The target was a DUF3263 domain-containing protein from Nocardioidaceae, possibly one domain of it, with the sequence: MHGPEDQLSDLDREILAFEEDWVSHAGTKDEAVRARFDLTPTGYHQLLNRLIDLPAAEAHAPRLVRRLRRRRTARHEERSARRSATS

The starting binder was an antibody Fv with the sequence: VH: EVQLVESGGGVVQPGGSLRLSCVASGFTLSDYVMNWVRQAPGKGLEWVAFVGRGGKPKYYAESVRGRFTISRDDSKNTVFLQMDSLRPEDTAIYYCAKDSSKDLDNISAIVFDHWGQGTLVTVSS VL: QSALTQPASVSGSPGQSITISCTGTTSDLGYALGISWYQQHPGKAPKAIIFDVSKRPSGISNRFSGSKFGNTASLTISGLQAEDEADYYCAAFFDLSYILFGGGTKVTVL

Predicted starting complex, target first:
């Protein structure tokens, strides 16, 4: 088996480190993402959503990945609830 | 209209260095991320390096990490690939490739939508 | 270094349809965010013909179509024409720092 196939890319590692170190302060995360990665919020979240579903990411940072998956699920449920309330 | 013209290829011995240039025209280079892709003679395509807008971030294939440096000078509409510690397996045509997306808003839709003609690098003793 | 498997060659007669497969593992293709296909005529640079699995860039004939099912992406060329004779490469995008190409398929028009 090719050993790097289950390993994280450089960008994957940088995103996980950013998420590990990021503390929920004021709403400047989108600005920090733009400065660090040159990504829009939409592009960043595409990469993050793929990343946290990877077995290698969970193996690397299981508590972080589990927390991020829960936050994704909670945001999805909140958006669905808002659309139902306004329809 | 969109054109990418690579130059700087040549014959070099193992351990040598080359600097490739890619001159862009027909679009605003500073709006786009840029890549290098190579193709060994008679072989397939291999992604080599990426540079973000404004010169950061930079990413490299494992095969070239630590030996190659991608850079850009948007005031000259030019992307560069500095290749050091060259090996025979680096022998290839090197293409400069433009990504389709300006702001990286939809990663799934990224595609190398324009390519240069390529410049040949031969590493042999 | 091709992690994506394509047949070495595929052939067809003018007017027929052919399909080129691009197969990887779940890690090498299943988790890909995007799939693109490139056509390369001899001595020429590659040209994008499919992106985002199934979309065509402006100017690309609707005879070219793409799909993905599980760990296999496919390119179909319908109404095969002589000018379709070329090499074809699939590419999988996982993020900005990791892009895989297939080994390429030579299409011959009989």
């Amino acid at each position: 088996m090719h050993g790097p196939e289950d390993q994280l890319s450089d960008l994957d590692r940088e995103i996980l480190a950013f998420e590990e170190d990021w503390v929920s302060h004021a709403g400047t995360k989108d600005e920090a993402v733009r400065a660090r990665f040159d990504l829009t919020p939409t592009g960043y979240h595409q990469l993050l959503n793929r990343l946290i579903d990877l077995p290698a990411a969970e193996a690397h940072a299981p508590r972080l990945v589990r927390r991020l998956r829960r936050r994704r699920t909670a945001r999805h449920e909140e958006r669905s609830a808002r659309r139902s309330a306004t329809s | 209209e969109v054109q990418l013209v690579e130059s700087g290829g040549g014959v070099v011995q193992p351990g040598g260095s080359l600097r490739l240039s890619c001159v862009a025209s027909g679009f605003t280079l500073s709006d786009y991320v840029m890549n290098w892709v190579r193709q060994a003679p008679g072989k397939g395509l291999e992604w080599v390096a990426f540079v973000g807008r404004g010169g950061k971030p930079k990413y490299y294939a494992e095969s070239v990490r630590g030996r190659f440096t991608i850079s850009r000078d948007d005031s000259k509409n030019t992307v560069f690939l500095q290749m050091d510690s060259l090996r025979p397996e680096d022998t290839a045509i090197y293409y400069c490739a433009k990504d389709s997306s300006k702001d990286l808003d939809n990663i799934s839709a990224i595609v190398f939508d324009h390519w240069g003609q390529g410049t040949l690098v031969t590493v042999s003793s | 270094q091709s992690a994506l498997t394509q047949p070495a060659s595929v052939s067809g007669s003018p007017g027929q349809s052919i399909t080129i497969s691009c197969t990887g593992t779940t890690s090498d293709l299943g988790y890909a965010l995007g799939i693109s296909w490139y056509q390369q005529h001899p001595g020429k640079a590659p040209k994008a013909i499919i992106f985002d699995v199934s979309k065509r860039p402006s100017g690309i004939s609707n005879r070219f179509s793409g799909s993905k099912f599980g760990n296999t992406a496919s390119l179909t060329i319908s109404g095969l024409q002589a000018e379709d004779e070329a090499d074809y490469y699939c590419a999988a995008f996982f993020d900005l720092s990791y892009i895989l190409f297939g080994g390429g398929t030579k299409v011959t028009v009989l």

Residues are numbered sequentially along each chain; binder residues carry the prefix VH or VL, and unprefixed residues belong to the target. The site combined helical surface with neighboring loops. CDR-H2 met F37, D38, D10 and L11, while CDR-H3 ran from L39 and T40 onto the helix bearing Q46 and L47. CDR-L3 lay against S9, L11, L47 and R50, and CDR-L1 reached L54 and P55. All structures, and every verdict on whether binding rose, fell or held, came from computation rather than measurement. Each design was built on, and compared with, the best one so far, termed the parent sequence.

The edit VH R53->D was predicted to reduce binding and was discarded. In CDR-H2, the arginine had formed a salt bridge and a backbone hydrogen bond with D38, despite lying near the like-charged R34. No reliable pose emerged for the variant, but facing D38 with another carboxylate plausibly turned attraction into repulsion.

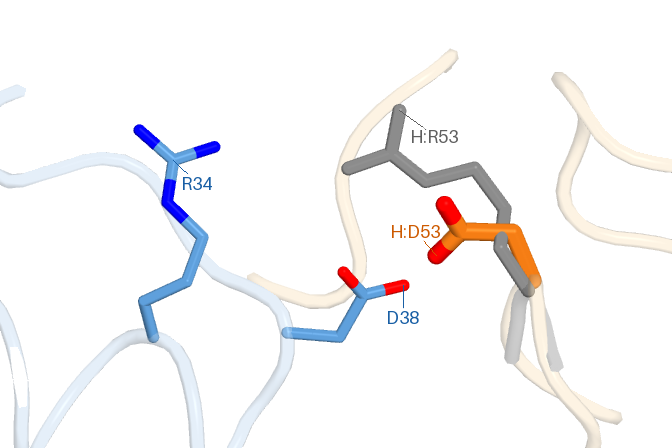
VH R53->D near target R34 and D38, overlaid on the parent pose, with the old side chain gray, the new one orange and target residues blue. Only one of the repeated predictions is pictured each time, with dashes for its possible hydrogen bonds; the text goes by what most predictions agree on, which may be fewer bonds.

Next to the parent sequence, the VL S27->K design bound better in the model, and it became the new parent. The CDR-L1 serine had only grazed E5, whereas the lysine rested against Q7, and VH Y59 gained a hydrogen bond to E14. A long, positive side chain may have suited this acidic N-terminal stretch, although no salt bridge appeared.

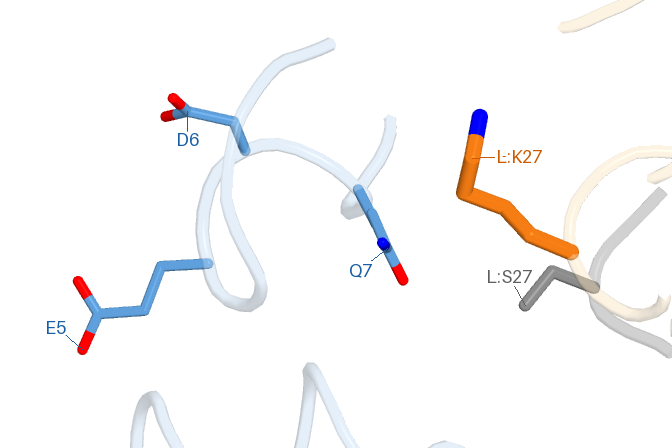
VL S27->K with target E5, D6 and Q7.

For the design carrying VH D103->E, predicted association was on par with the parent sequence, which was retained. The longer CDR-H3 side chain exchanged packing against T40 for a salt bridge with R34. The gain and loss apparently offset each other; an exposed ion pair often adds little because it competes with water.

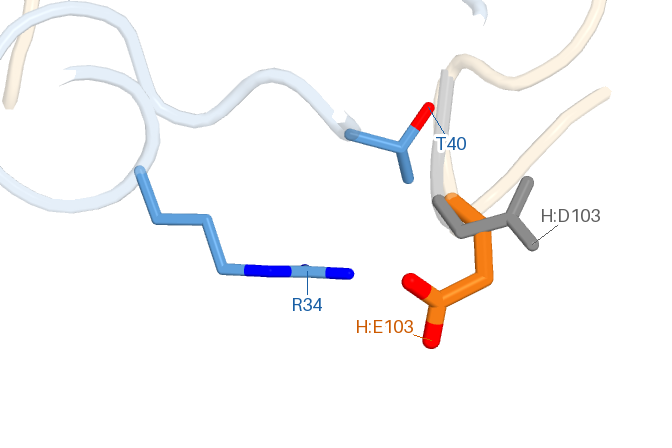
VH D103->E with target R34 and T40.

The combination VH I107->T + VL D95->E sharply lowered computed binding and was dropped. VH I107 in CDR-H3 had lain across G43, Q46 and L47. VL D95 in CDR-L3 had hydrogen-bonded to S9, touched L11 and L47, and paired with R50. Threonine offers less hydrophobic surface and glutamate displaces the carboxylate, but without a dependable pose or separate designs, neither could be singled out.

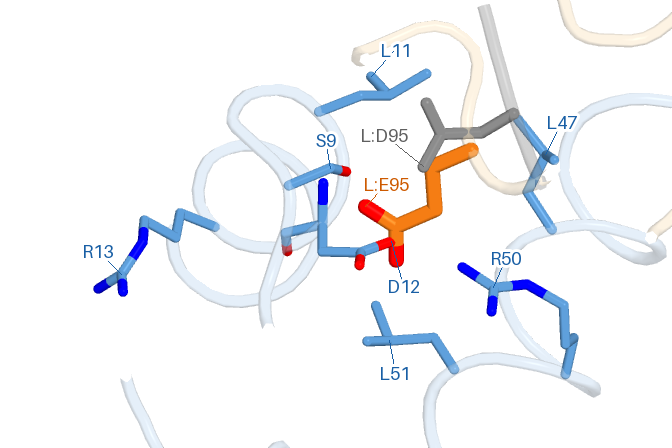
VL D95->E overlaid on the parent pose, near target S9, L11, D12, L47 and R50.

Versus the parent sequence, VH N106->D was predicted to be a much weaker binder and was set aside. The CDR-H3 asparagine had hydrogen-bonded to Q46, and the variant could not be placed with confidence. Aspartate keeps the shape but loses the amide donor and adds charge beside VH D103 and VH D105, either of which may have been costly.

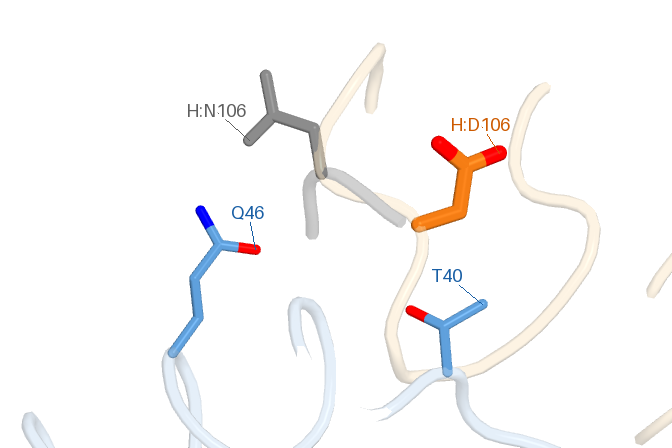
VH N106->D overlaid on the parent pose, near target T40 and Q46.

The design VH V33->I + VH D103->N was a predicted regression and was not kept. In CDR-H1, isoleucine merely brushed D38, as valine had. The asparagine loosened the contact with T40, and VH D105 shifted its packing from T42 to T40. Since glutamate had been tolerated at VH 103, negative charge may have mattered there, though the pairing left this unproven.

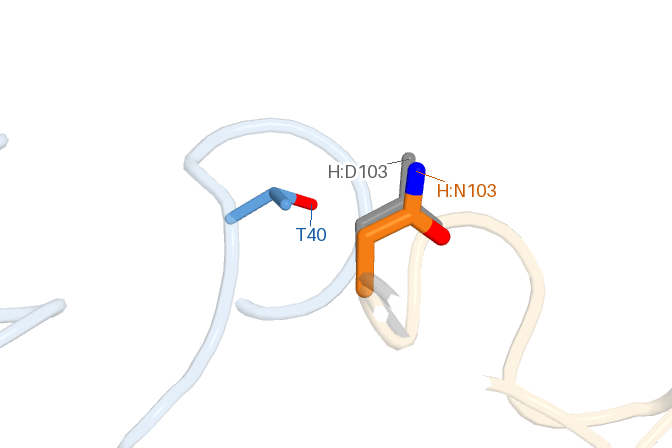
VH D103->N with target T40.

The edit VH S108->A left predicted binding unchanged, so the parent sequence stood. Both side chains made only glancing contact with Q46 from CDR-H3, suggesting that the hydroxyl contributed little. Elsewhere, VL L33 gained contact with Q46 while VL L96 lost contact with L39.

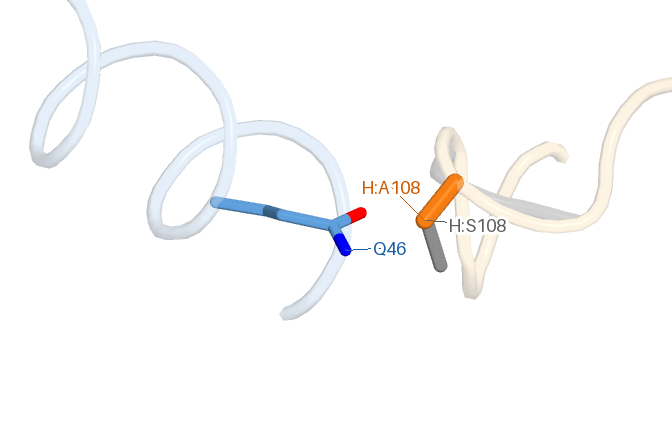
VH S108->A with target Q46.

The VH P57->I + VL D95->R design was modelled as binding far worse than the parent sequence and was rejected. The CDR-H2 proline had sat against F37, and VL D95 had paired with R50. No credible pose was obtained. Arginine could have crowded the site and repelled R50, while losing proline could have altered the loop.

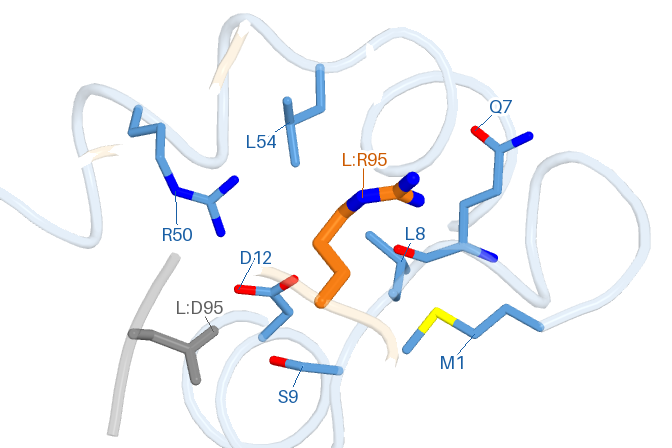
VL D95->R overlaid on the parent pose, near target S9, D12 and R50.

With VL D95->N, predicted association was favored over the parent sequence, and the edit was carried forward. The aspartate had bridged to R50 but also sat close to the like-charged D12. Asparagine gave up the salt bridge, kept the contacts with S9, L11 and L47, and hydrogen-bonded to D12, although VL L96 lost contact with L39. Turning a repulsion into a hydrogen bond without changing size apparently outweighed those losses.

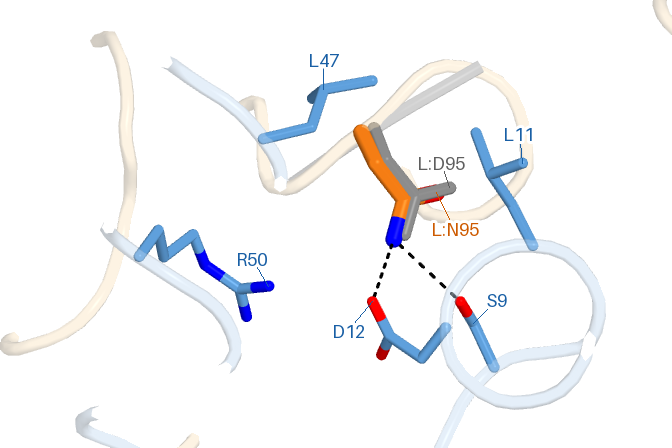
VL D95->N with target S9, L11, D12, L47 and R50.

Together, VH G52->A + VL D28->L raised computed binding and gave the next parent sequence. Neither original residue had held a steady contact. The alanine in CDR-H2 now met D38, and the leucine in CDR-L1 met P4. Packing also formed between VL Y31 and E5, VL F94 and P4, and VL Y98 and G3, while that of VL K27 on Q7 and VL F94 on R50 was lost. Replacing an acid with a hydrophobic group may have helped gather the acidic N-terminus against VL, but the edits' shares were not separated.

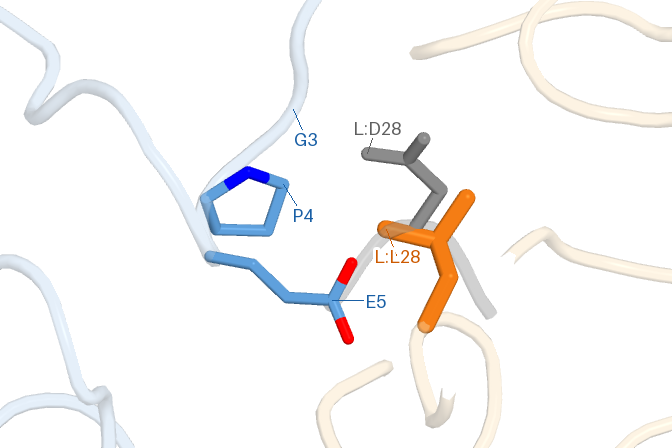
VL D28->L with target G3, P4 and E5, the earlier binder overlaid on the new pose.

The VL S97->L + VL Y98->Q design was predicted to be much the weaker binder and was abandoned. In CDR-L3, the serine had lightly touched S9 and L11, while the tyrosine had hydrogen-bonded to the backbone of G3 and Q7 and lain against G3, P4 and S9. The variant's pose was uncertain; losing the aromatic ring and enlarging the serine were both plausible causes.

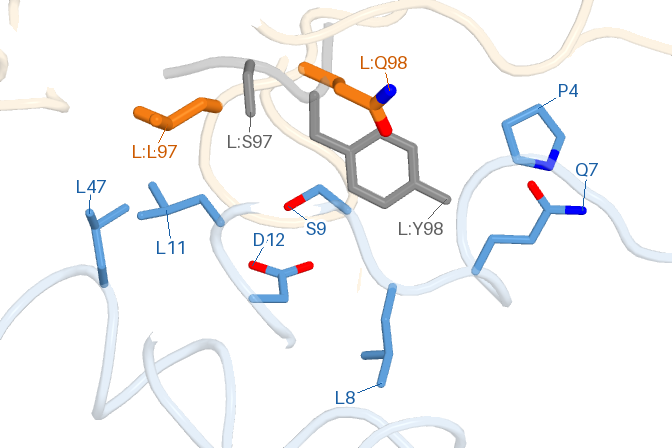
VL S97->L + VL Y98->Q with target P4, Q7, S9 and L11.

The pair VH P57->W + VH Y59->K was a large predicted regression and went no further. These CDR-H2 residues had covered F37 and the patch of D10, L11 and E14, with the tyrosine hydrogen-bonding to E14. No trustworthy pose resulted. Lysine might have complemented the acids but lacked the ring's flat surface, and tryptophan may have been too bulky beside F37.

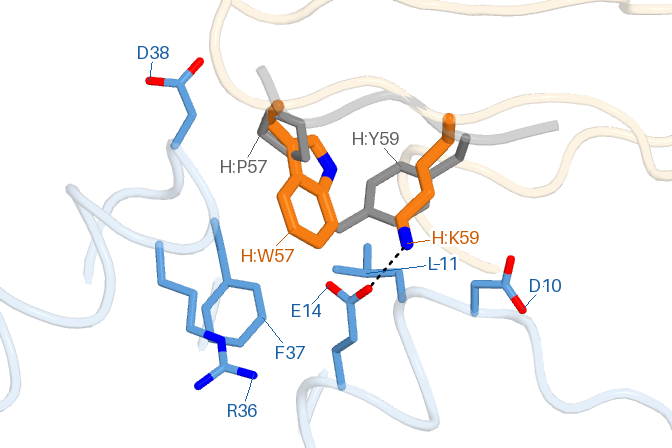
VH P57->W + VH Y59->K with target D10, L11, E14 and F37.

The edits VH S108->G + VL N95->T were predicted to reduce binding and were not adopted. Glycine, like serine, scarcely reached Q46. Threonine touched L47 but lost the asparagine's hydrogen bonds to S9 and D12 and its packing on L11. Those losses offered the more direct explanation, though glycine could also have loosened CDR-H3.

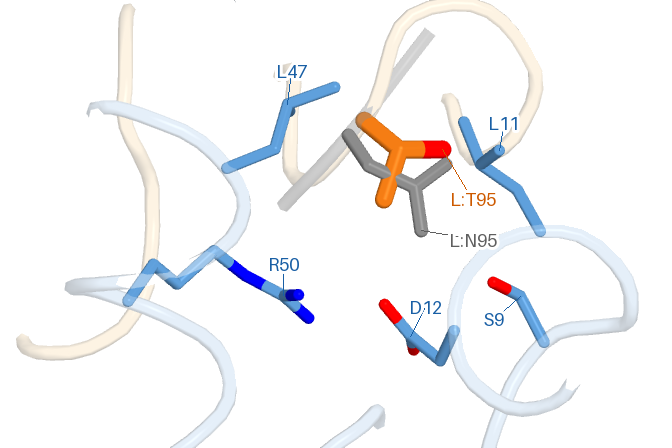
VL N95->T with target S9, L11, D12, L47 and R50.

Next to the parent sequence, VL K27->N + VL S97->F bound far worse in the model and was discarded. The lysine had made a backbone hydrogen bond with E5, which asparagine could in principle retain. The phenylalanine placed a large ring where serine had skirted S9 and L11. With no reliable pose, crowding remained an inference, and the lost positive charge may also have counted.

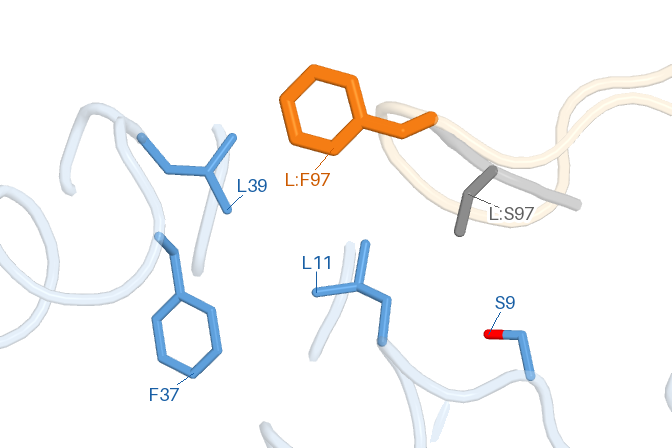
VL S97->F overlaid on the parent pose, near target S9, L11, F37 and L39.

For VH Y59->G + VH D105->T, predicted association was strongly disfavored, and the parent sequence was kept. The CDR-H3 threonine preserved the hydrogen bond to T40 and shifted its packing to T42. Glycine, however, gave up the tyrosine's contacts with L11 and E14 and hardly reached D10. VH Y60 gained a backbone hydrogen bond to D10, while VH A52 left D38. The contacts pointed mainly to the missing ring, without isolating it.

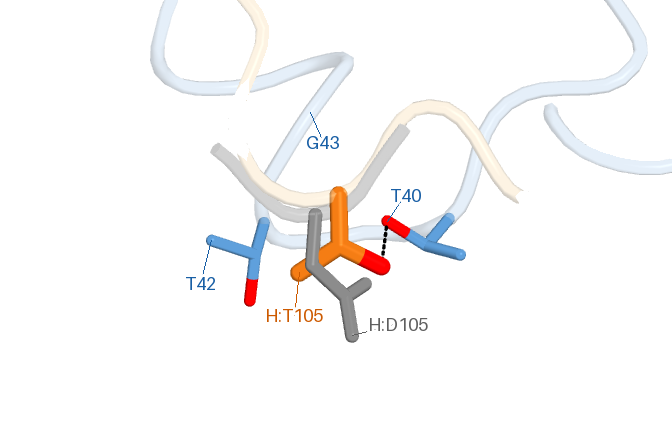
VH D105->T with target T40, T42 and G43.

The combination VL A32->W + VL S97->Q greatly lowered computed binding and was rejected. The CDR-L1 alanine had been at the fringe of R50, and the serine at the fringe of S9 and L11. Both replacements added bulk, and no convincing pose was found. Every enlargement of VL S97 had now accompanied a large predicted loss, suggesting limited room, although each came with another edit.

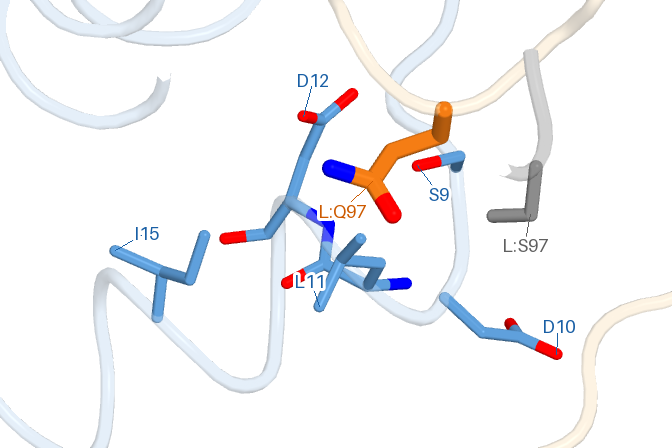
VL S97->Q overlaid on the parent pose, near target S9, D10, L11 and D12.

Versus the parent sequence, VH V33->Y + VL L96->I was predicted to be the stronger binder and was adopted. Valine had made no steady contact, whereas tyrosine lay against D38 and hydrogen-bonded to its backbone, a reach and polarity that isoleucine had lacked at this position. In CDR-L3, isoleucine settled against L11 and L39, which leucine had only skimmed. VH D105 gained contacts with T42 and Q46, and VL N95 with L47, while VH L104 left L39. Both edits plausibly improved the fit.

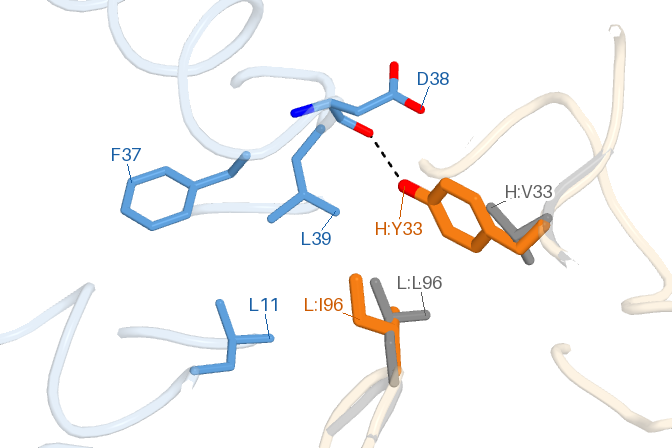
VH V33->Y + VL L96->I with target L11, F37, D38 and L39.

This design was the best overall, with a confidently modelled interface and far better predicted binding than the start. It carried VH V33->Y + VH G52->A + VL S27->K + VL D28->L + VL D95->N + VL L96->I, giving the sequence: VH: EVQLVESGGGVVQPGGSLRLSCVASGFTLSDYYMNWVRQAPGKGLEWVAFVARGGKPKYYAESVRGRFTISRDDSKNTVFLQMDSLRPEDTAIYYCAKDSSKDLDNISAIVFDHWGQGTLVTVSS VL: QSALTQPASVSGSPGQSITISCTGTTKLLGYALGISWYQQHPGKAPKAIIFDVSKRPSGISNRFSGSKFGNTASLTISGLQAEDEADYYCAAFFNISYILFGGGTKVTVL

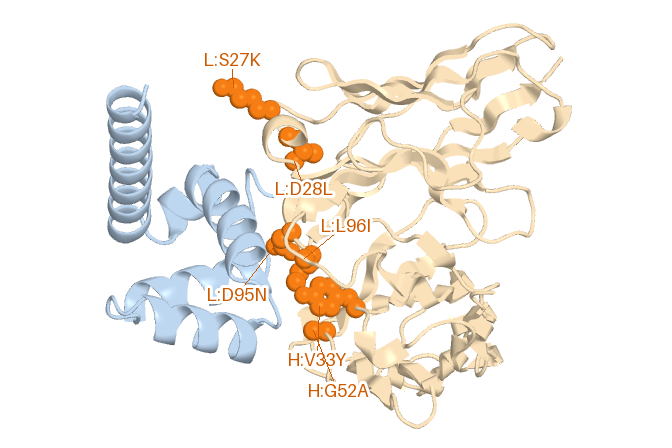
The final complex, with the target pale blue, the binder pale orange and side chains that differ from the start as orange spheres.

The predictions favored a binder that enclosed D38 with a positive charge at VH 53, a tyrosine at VH 33 and an alanine at VH 52. The hydrophobic surface of L11, F37, L39 and L47 was served by VH P57, VH I107, VL I96 and the ring of VH Y59, which also hydrogen-bonded to E14. Beside S9 and D12, a neutral amide at VL 95 was preferred even over a salt bridge to R50, and VH 106 likewise fared better as an amide. The target's N-terminus suited lysine at VL 27, leucine at VL 28 and tyrosine at VL 98.

The predictions disfavored acids at VH 53 and VH 106. Less certainly, because the evidence came from paired edits, they argued against removing the tyrosines at VH 59 and VL 98, replacing VH P57, or enlarging VL S97. A small residue at VH 108 and either acid at VH 103 were tolerated.